Biochemist: The target is a DUF3795 domain-containing protein from Eubacteriales, and the binder is a 90-residue minibinder.

Target sequence: MDKLIAYCGINCSTCPLFIATSTENISLKQELADKWGEIYKRTFDIEEMKCYGCKSGRKFFLSDKCNITQCNTSKGIHTCKQCSNSPCKRINEFYEWQKNNKTGVEFI

Starting binder: SLFEDFMKEAKRRIKVLFKVLVENKYEDASDKIKEKYKKALAKFQKILSKEVKKLLKENKDKSEKELKKMMSKIMNKNIIKQAKIFIKNN

Folding the sequences together gives this model.
């Protein structure tokens, strides 16, 4: 089912933020806020630590301006793997950044 | 007891997660998927129980508040691990 596969290819089913949100797990939200706070170099409030997937109506607030989501929706596709130019520079840089910073997300 | 209450809450949390994951992936879960869910739950309980019992034995001098924080970290690690295993196998 495509709802828990992000436009960028992140598997929401194994994403710690989705897991924390769907299980209402405050301690996991706090652990992730601390970890991602160091990675993104800002403080995250527990109320900001909420995501039901980028294809839901209730996603992580940093995803509101996600260029990869905007690119997919403008082309009428559901993942970058459906794009004829895949993998492009933008998605490759996104993959590398997530890996290098060990954000805890996994790609399909 | 502290152990028993914690394990009960951990079981509840992993059950919610597995329900969400199964319902998102399958319109109607087959008996085989339901059996895999039961096996994943049992494995989670076995692993978590062993790790929490060890933690409690090794940290008898810690306050209940500190022990709860430590147990929550172990629970969170195991919840994420079991989600990854469940998705990989299904």
């Amino acid at each position: 089912m495509d709802k828990l596969i992000a436009y960028c290819g992140i598997n929401c089913s194994t994403c710690p933020l989705f897991i924390a949100t769907s299980t209402e797990n405050i301690s996991l939200k706090q652990e992730l806020a601390d970890k991602w706070g160091e990675i993104y170099k800002r403080t995250f409030d527990i109320e900001e630590m909420k995501c039901y997937g980028c294809k839901s109506g209730r996603k992580f607030f940093l995803s509101d301006k996600c260029n990869i989501t905007q690119c997919n929706t403008s082309k009428g596709i559901h993942t970058c793997k459906q794009c004829s130019n895949s993998p492009c520079k933008r998605i490759n840089e996104f993959y590398e950044w997530q890996k290098n910073n060990k954000t805890g997300v996994e790609f399909i | 007891s502290l152990f028993e209450d914690f394990m009960k809450e951990a079981k509840r949390r992993i059950k919610v997660l597995f329900k969400v994951l199964v319902e998102n992936k399958y319109e109607d879960a087959s008996d085989k998927i339901k059996e895999k869910y039961k096996k994943a739950l049992a494995k989670f309980q076995k692993i978590l129980s062993k790790e929490v019992k060890k933690l409690l034995k090794e940290n008898k001098d810690k306050s209940e508040k500190e022990l709860k924080k430590m147990m929550s970290k172990i629970m969170n690690k195991n919840i994420i691990k079991q989600a990854k295993i469940f998705i990989k196998n299904n």

Where do they meet?

Structural biologist: The site includes target helix residues Pro16, Phe18, Ile19 and Leu28, bordered by largely polar loops. Binder helices 1 and 3 lie against it. All structures and binding effects here are computed, with no experimental test. Each variant carries swaps in the binder and is compared with the template, the best design so far.

Biochemist: What do Leu21Lys and Ile80Gln do?

Structural biologist: They bring a large predicted loss. Leu21 in helix 1 lies against target Ser13, and Ile80 in helix 3 against target Pro16 and Leu28. The variant cannot be placed reliably, so I can only infer that polar side chains suit one or both positions poorly.

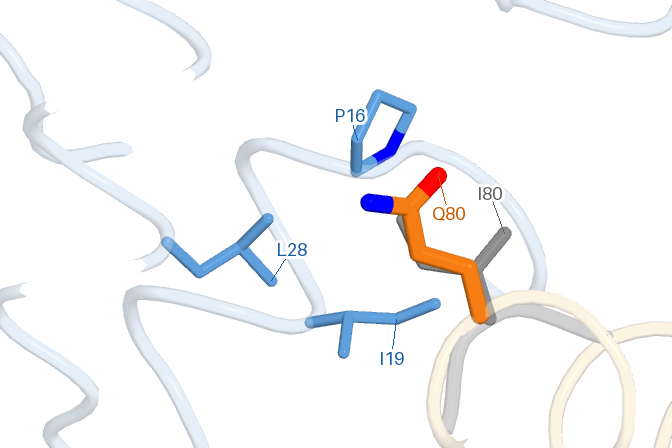
Ile80Gln, overlaid on the earlier pose near target Pro16, Ile19 and Leu28, with the old side chain gray, the new orange and target residues blue. These views use one predicted model apiece and draw its polar contacts as dashes; a bond that most other predictions lack is treated as absent in the text.

Biochemist: And Val16Met with Ser72Asn?

Structural biologist: The predicted effect is strongly positive, and this becomes the template. Val16 only grazes the target, whereas the longer methionine reaches from helix 1 onto target Thr23 and Glu24. In helix 3, Asn72 settles against target Ser27, which serine hardly reaches. Either may help by filling a gap.

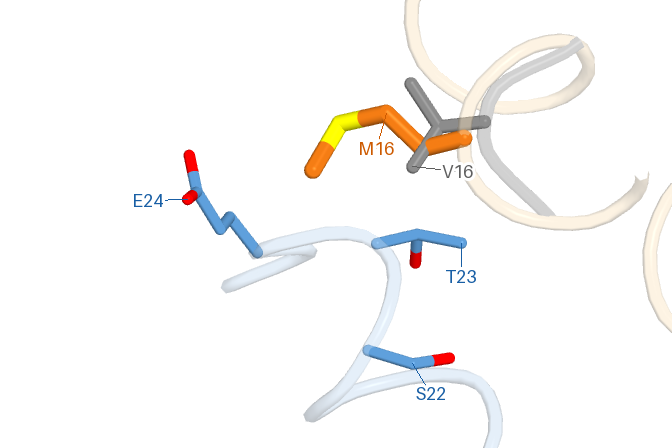
Val16Met beside target Ser22, Thr23 and Glu24.

Biochemist: How about Asn24Met and Lys84Met?

Structural biologist: That variant underperforms badly in silico. Asn24 hydrogen-bonds to target Asp2 and the Lys3 backbone, while Lys84 forms a salt bridge with target Glu106. The methionines still touch the target but lose these polar links, which probably explains the drop.

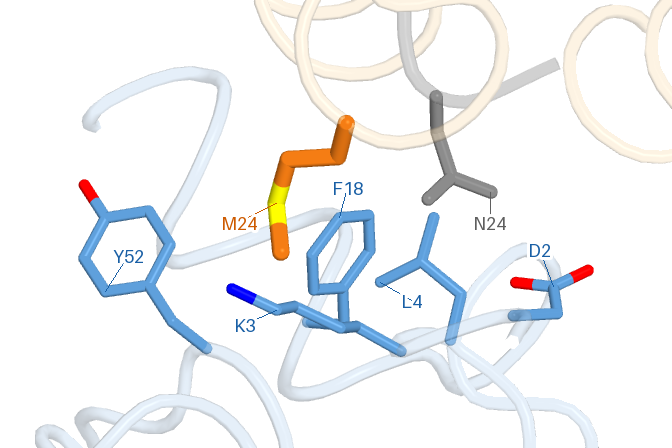
Asn24Met among target Asp2, Lys3, Leu4 and Phe18.

Biochemist: What happens with Arg13Gln and Ile80Leu?

Structural biologist: There is a predicted gain, and both are carried forward. Gln13 in helix 1 keeps arginine's contacts with target Thr23 and Asn25 and adds a hydrogen bond to the latter. Leu80 covers target Pro16, Ile19 and Leu28, where the template's isoleucine meets only Leu28. Branching farther from the backbone may fit this hydrophobic patch better, though either swap could be responsible.

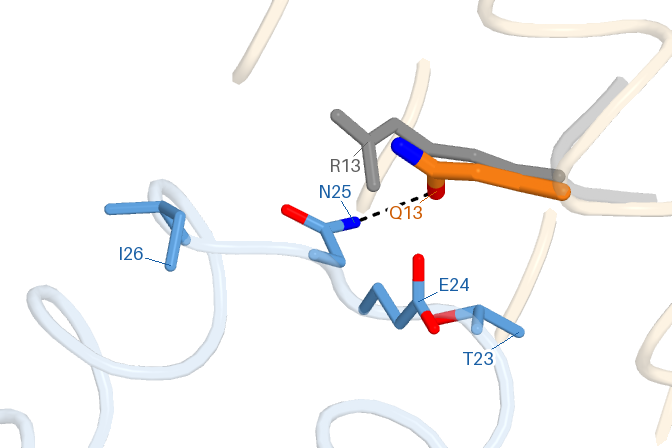
Arg13Gln near target Thr23, Glu24 and Asn25.

Biochemist: And Val20Ile with Ile33Leu?

Structural biologist: The predicted effect is neutral, so the template stays. In helix 1, the larger Ile20 keeps target Phe18 and adds Ser22, without evident benefit. Position 33, in helix 2, has no lasting target contact either way.

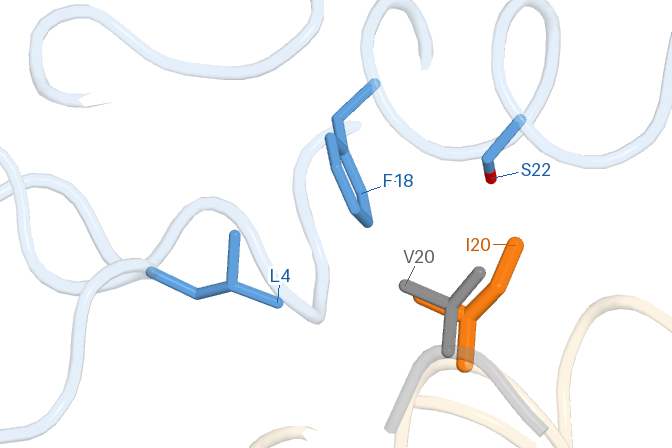
Val20Ile with target Leu4, Phe18 and Ser22.

Biochemist: What about Lys84Phe and Ile87Leu, both in helix 3?

Structural biologist: They give a predicted loss. Phe84 still rests on target Thr14 and Glu106 but has no charge to pair with the glutamate. Leu87 keeps target Ser13 and loses Thr14. Both changes could contribute.

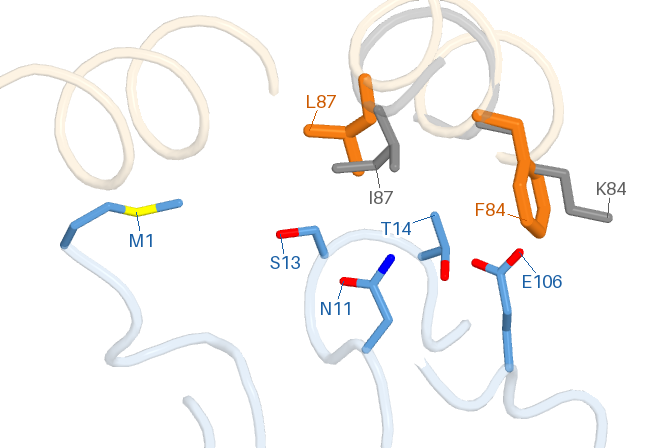
Ile87Leu and Lys84Phe near target Ser13, Thr14 and Glu106.

Biochemist: How do Leu17Val and Leu80Ala fare?

Structural biologist: Their predicted effect is strongly negative. Both leucines touch target Ile19, and Leu80 also covers target Pro16 and Leu28. With shorter side chains, no dependable binding arrangement emerges, suggesting that this patch needs hydrophobic bulk.

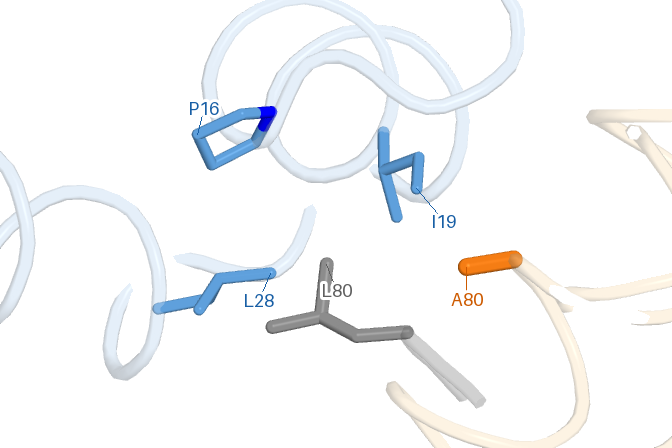
Leu80Ala with target Pro16, Ile19 and Leu28.

Biochemist: What of Val20Ile together with Ala83Gln and Ile87Ala?

Structural biologist: This variant outperforms the template in silico and replaces it. Gln83 in helix 3 keeps alanine's contacts with target Thr14 and Ile19, and its amide hydrogen-bonds to the target Ser13 backbone. Ala87 largely withdraws from that loop, and Ile20 again reaches target Ser22. Elsewhere, binder Lys25 gains contact with target Asp2, while salt bridges to target Glu24 and Glu106 disappear. Since Val20Ile was earlier part of a neutral pair, I suspect the helix 3 swaps, but neither is isolated.

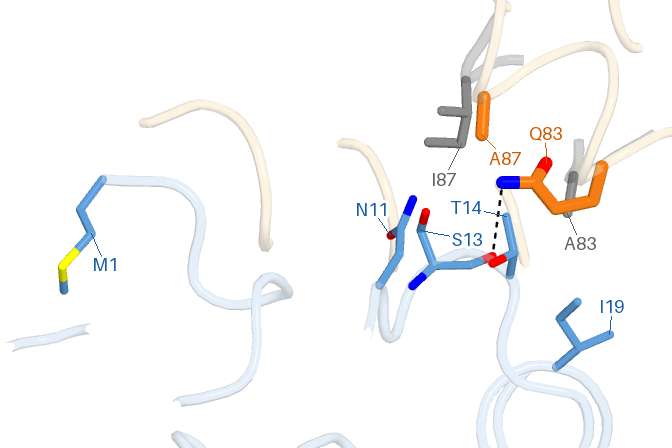
Ala83Gln and Ile87Ala beside target Ser13, Thr14 and Ile19.

Biochemist: And Asn24Thr, Glu27Leu and Asn72Ser?

Structural biologist: The prediction is essentially unchanged, and none is kept. Thr24 stays against target Leu4 but loses a backbone hydrogen bond to target Lys3. Ser72 hydrogen-bonds to target Ser27, where asparagine simply rests. Binder loop position 27 hardly engages the target in either form.

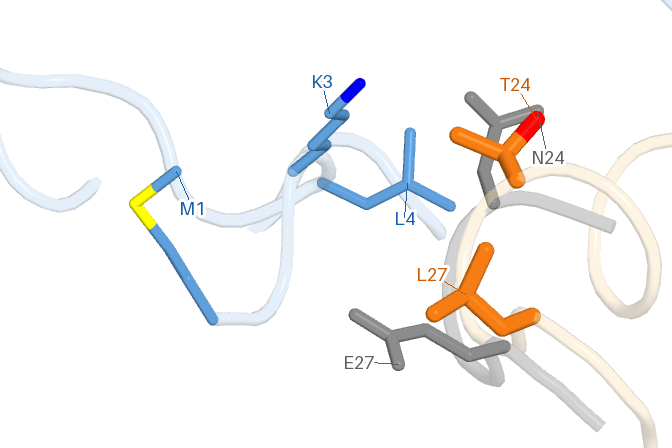
Asn24Thr and Glu27Leu near target Met1, Lys3 and Leu4.

Biochemist: What comes of Met16Ile and Asn24Asp?

Structural biologist: A predicted loss. The shorter Ile16 keeps target Thr23 but misses Glu24. Asp24 gives up asparagine's contacts with target Lys3 and Leu4, perhaps because nearby target Asp2 repels its charge.

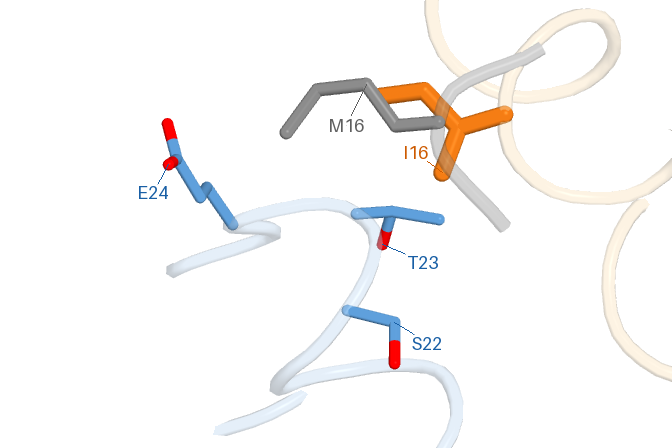
Met16Ile beside target Ser22, Thr23 and Glu24.

Biochemist: How about Asn76Arg and Gln83Glu?

Structural biologist: The predicted loss is large. From helix 3, Asn76 hydrogen-bonds to target Asn25, Ser27 and Glu31, a network arginine trades for a salt bridge to that glutamate. Glu83 loses the bond to the target Ser13 backbone, plausibly because a carboxylate cannot donate a hydrogen as an amide does.

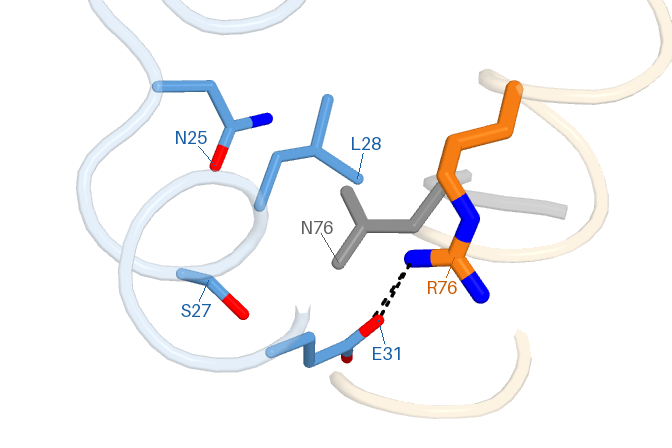
Asn76Arg among target Asn25, Ser27, Leu28 and Glu31.

Biochemist: And Asn24Pro with Lys25Ala?

Structural biologist: In silico, they underperform by a wide margin. Both positions let go of the target's N-terminal loop, losing the backbone bond to its Lys3, the packing against Leu4 and the salt bridge to Asp2. Proline lacks a backbone amide hydrogen and may also distort helix 1.

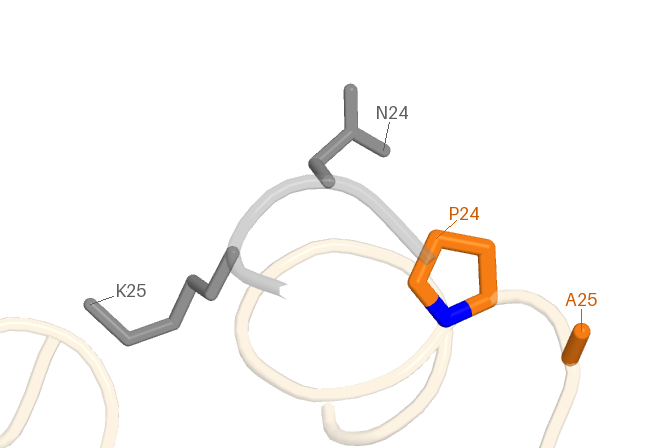
Asn24Pro and Lys25Ala, with the old binder overlaid on the new pose and no target residue near enough to draw.

Biochemist: What do Gln13Glu, Met75Glu and Gln83Tyr do?

Structural biologist: The predicted effect is sharply negative, and the direct contacts don't explain it well. Glu13 retains the hydrogen bond to target Asn25, and position 75 still only brushes that residue. Tyr83 keeps the target Ser13 backbone bond, though it leaves Thr14. The added negative charges may be unwelcome near target Glu24 and Glu31.

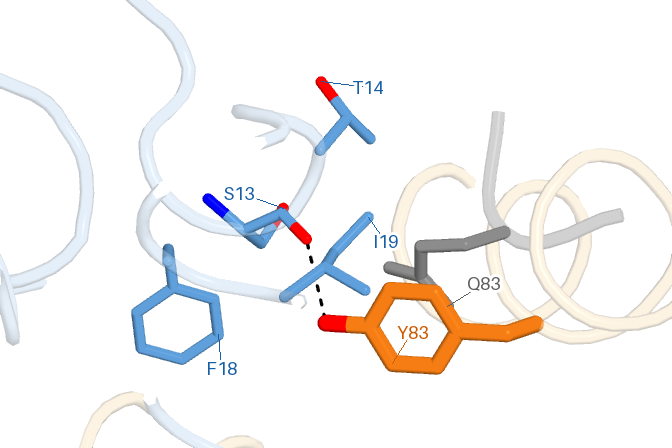
Gln83Tyr with target Ser13, Thr14, Phe18 and Ile19.

Biochemist: What about Lys25Glu and Lys84Asn?

Structural biologist: That pair underperforms in silico. Reversing the charge at 25 removes the salt bridge to target Asp2, and the shorter Asn84 no longer reaches target Thr14 or Glu106. These acidic edges appear to prefer long, positive side chains.

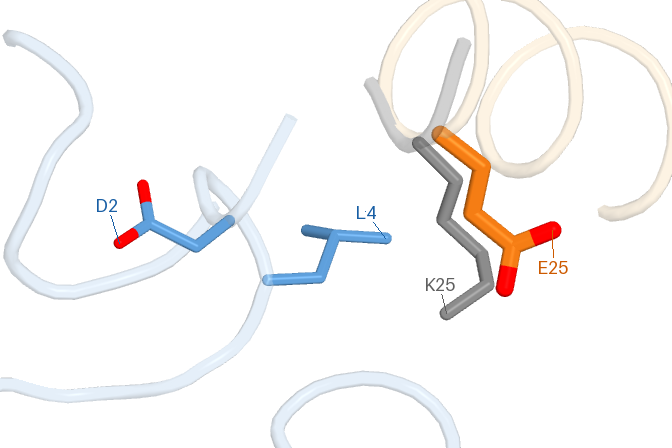
Lys25Glu near target Asp2 and Leu4.

Biochemist: And Gln13Ser with Leu80Ile?

Structural biologist: The result is a predicted loss. Ser13 bonds to the target Thr23 backbone instead of target Asn25. Ile80 keeps target Ile19 but loses Pro16 and Leu28, again suggesting that shape matters here. Binder Asn76 also loses its bonds to target Asn25 and Ser27.

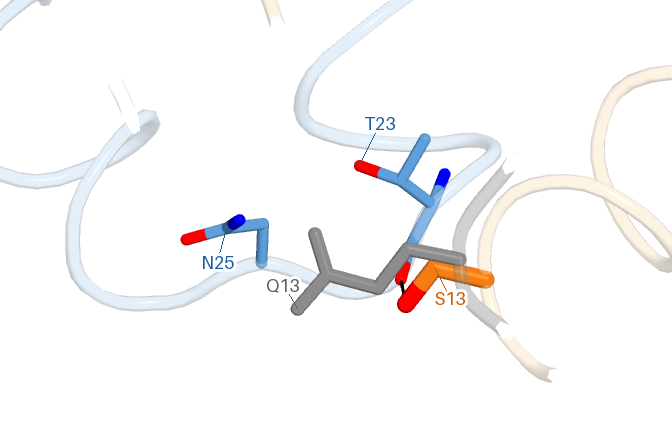
Gln13Ser beside target Thr23 and Asn25.

Biochemist: How do Gln13Phe and Ile79Gln compare?

Structural biologist: Their predicted effect is negative. Phe13 still touches target Thr23 and Asn25 but cannot supply glutamine's hydrogen bond. Gln79 in helix 3 stays against target Ile19, where a polar amide is probably a poorer partner than isoleucine.

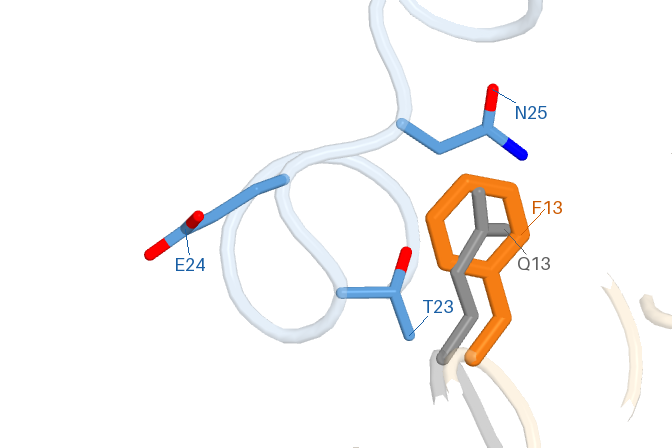
Gln13Phe near target Thr23, Glu24 and Asn25.

Biochemist: What happens with Leu80Met and Lys84Arg?

Structural biologist: They come out about level in silico, so the template stands. Met80 keeps target Pro16 and Ile19 but loses Leu28. Arg84 adds a salt bridge to target Glu106 and a hydrogen bond to the target Gly104 backbone. The changes may offset each other.

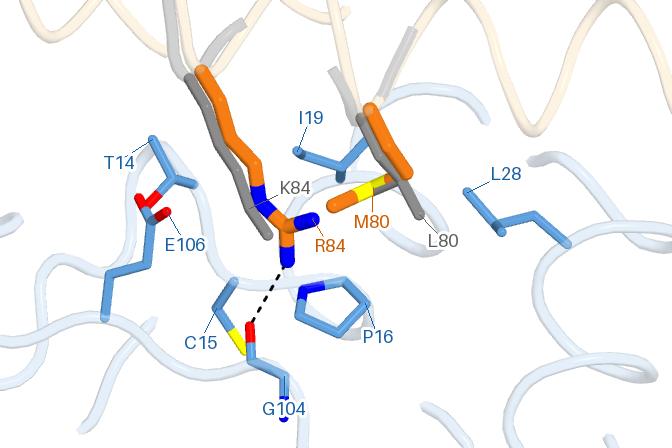
Leu80Met and Lys84Arg among target Pro16, Ile19, Leu28, Gly104 and Glu106.

Biochemist: Which design is best overall?

Structural biologist: The one carrying Arg13Gln, Val16Met, Val20Ile, Ser72Asn, Ile80Leu, Ala83Gln and Ile87Ala. It far outperforms the start in silico, with a confidently modelled interface.

Its sequence: SLFEDFMKEAKRQIKMLFKILVENKYEDASDKIKEKYKKALAKFQKILSKEVKKLLKENKDKSEKELKKMMNKIMNKNILKQQKIFAKNN

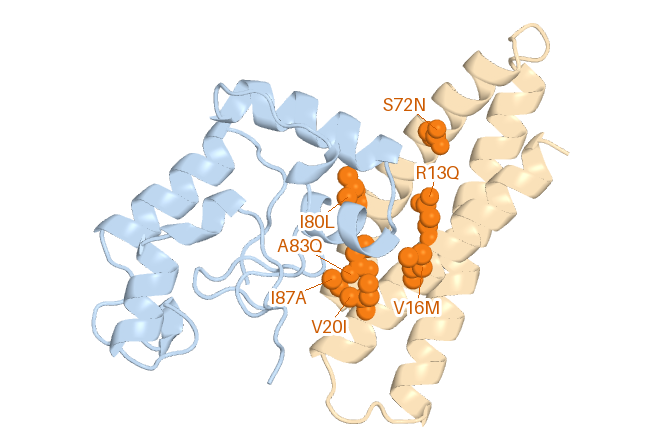
The final complex, with the target pale blue, the binder pale orange and side chains that differ from the start as orange spheres.

Biochemist: So what does this target want from a binder?

Structural biologist: The predictions favor a hydrophobic center, with binder Leu17, Ile20, Leu21, Ile79 and Leu80 covering target Pro16, Phe18, Ile19 and Leu28. Leucine gives the broadest coverage at 80, and a long Met16 extends the contact to target Glu24.

Around that center, they favor neutral hydrogen-bonding residues: Gln13 and Asn76 at target Asn25, Gln83 at the target Ser13 backbone, and asparagine or perhaps threonine at 24. Target Asp2 and Glu106 appear to suit positive partners, lysine at 25 and lysine or arginine at 84.

Because the swaps come in groups, each preference is an inference. Overall, the predictions argue against small or polar residues in the center, acids at 13, 24, 25 or 83, arginine at 76, proline at 24, and removing the positive charge at 25 or 84.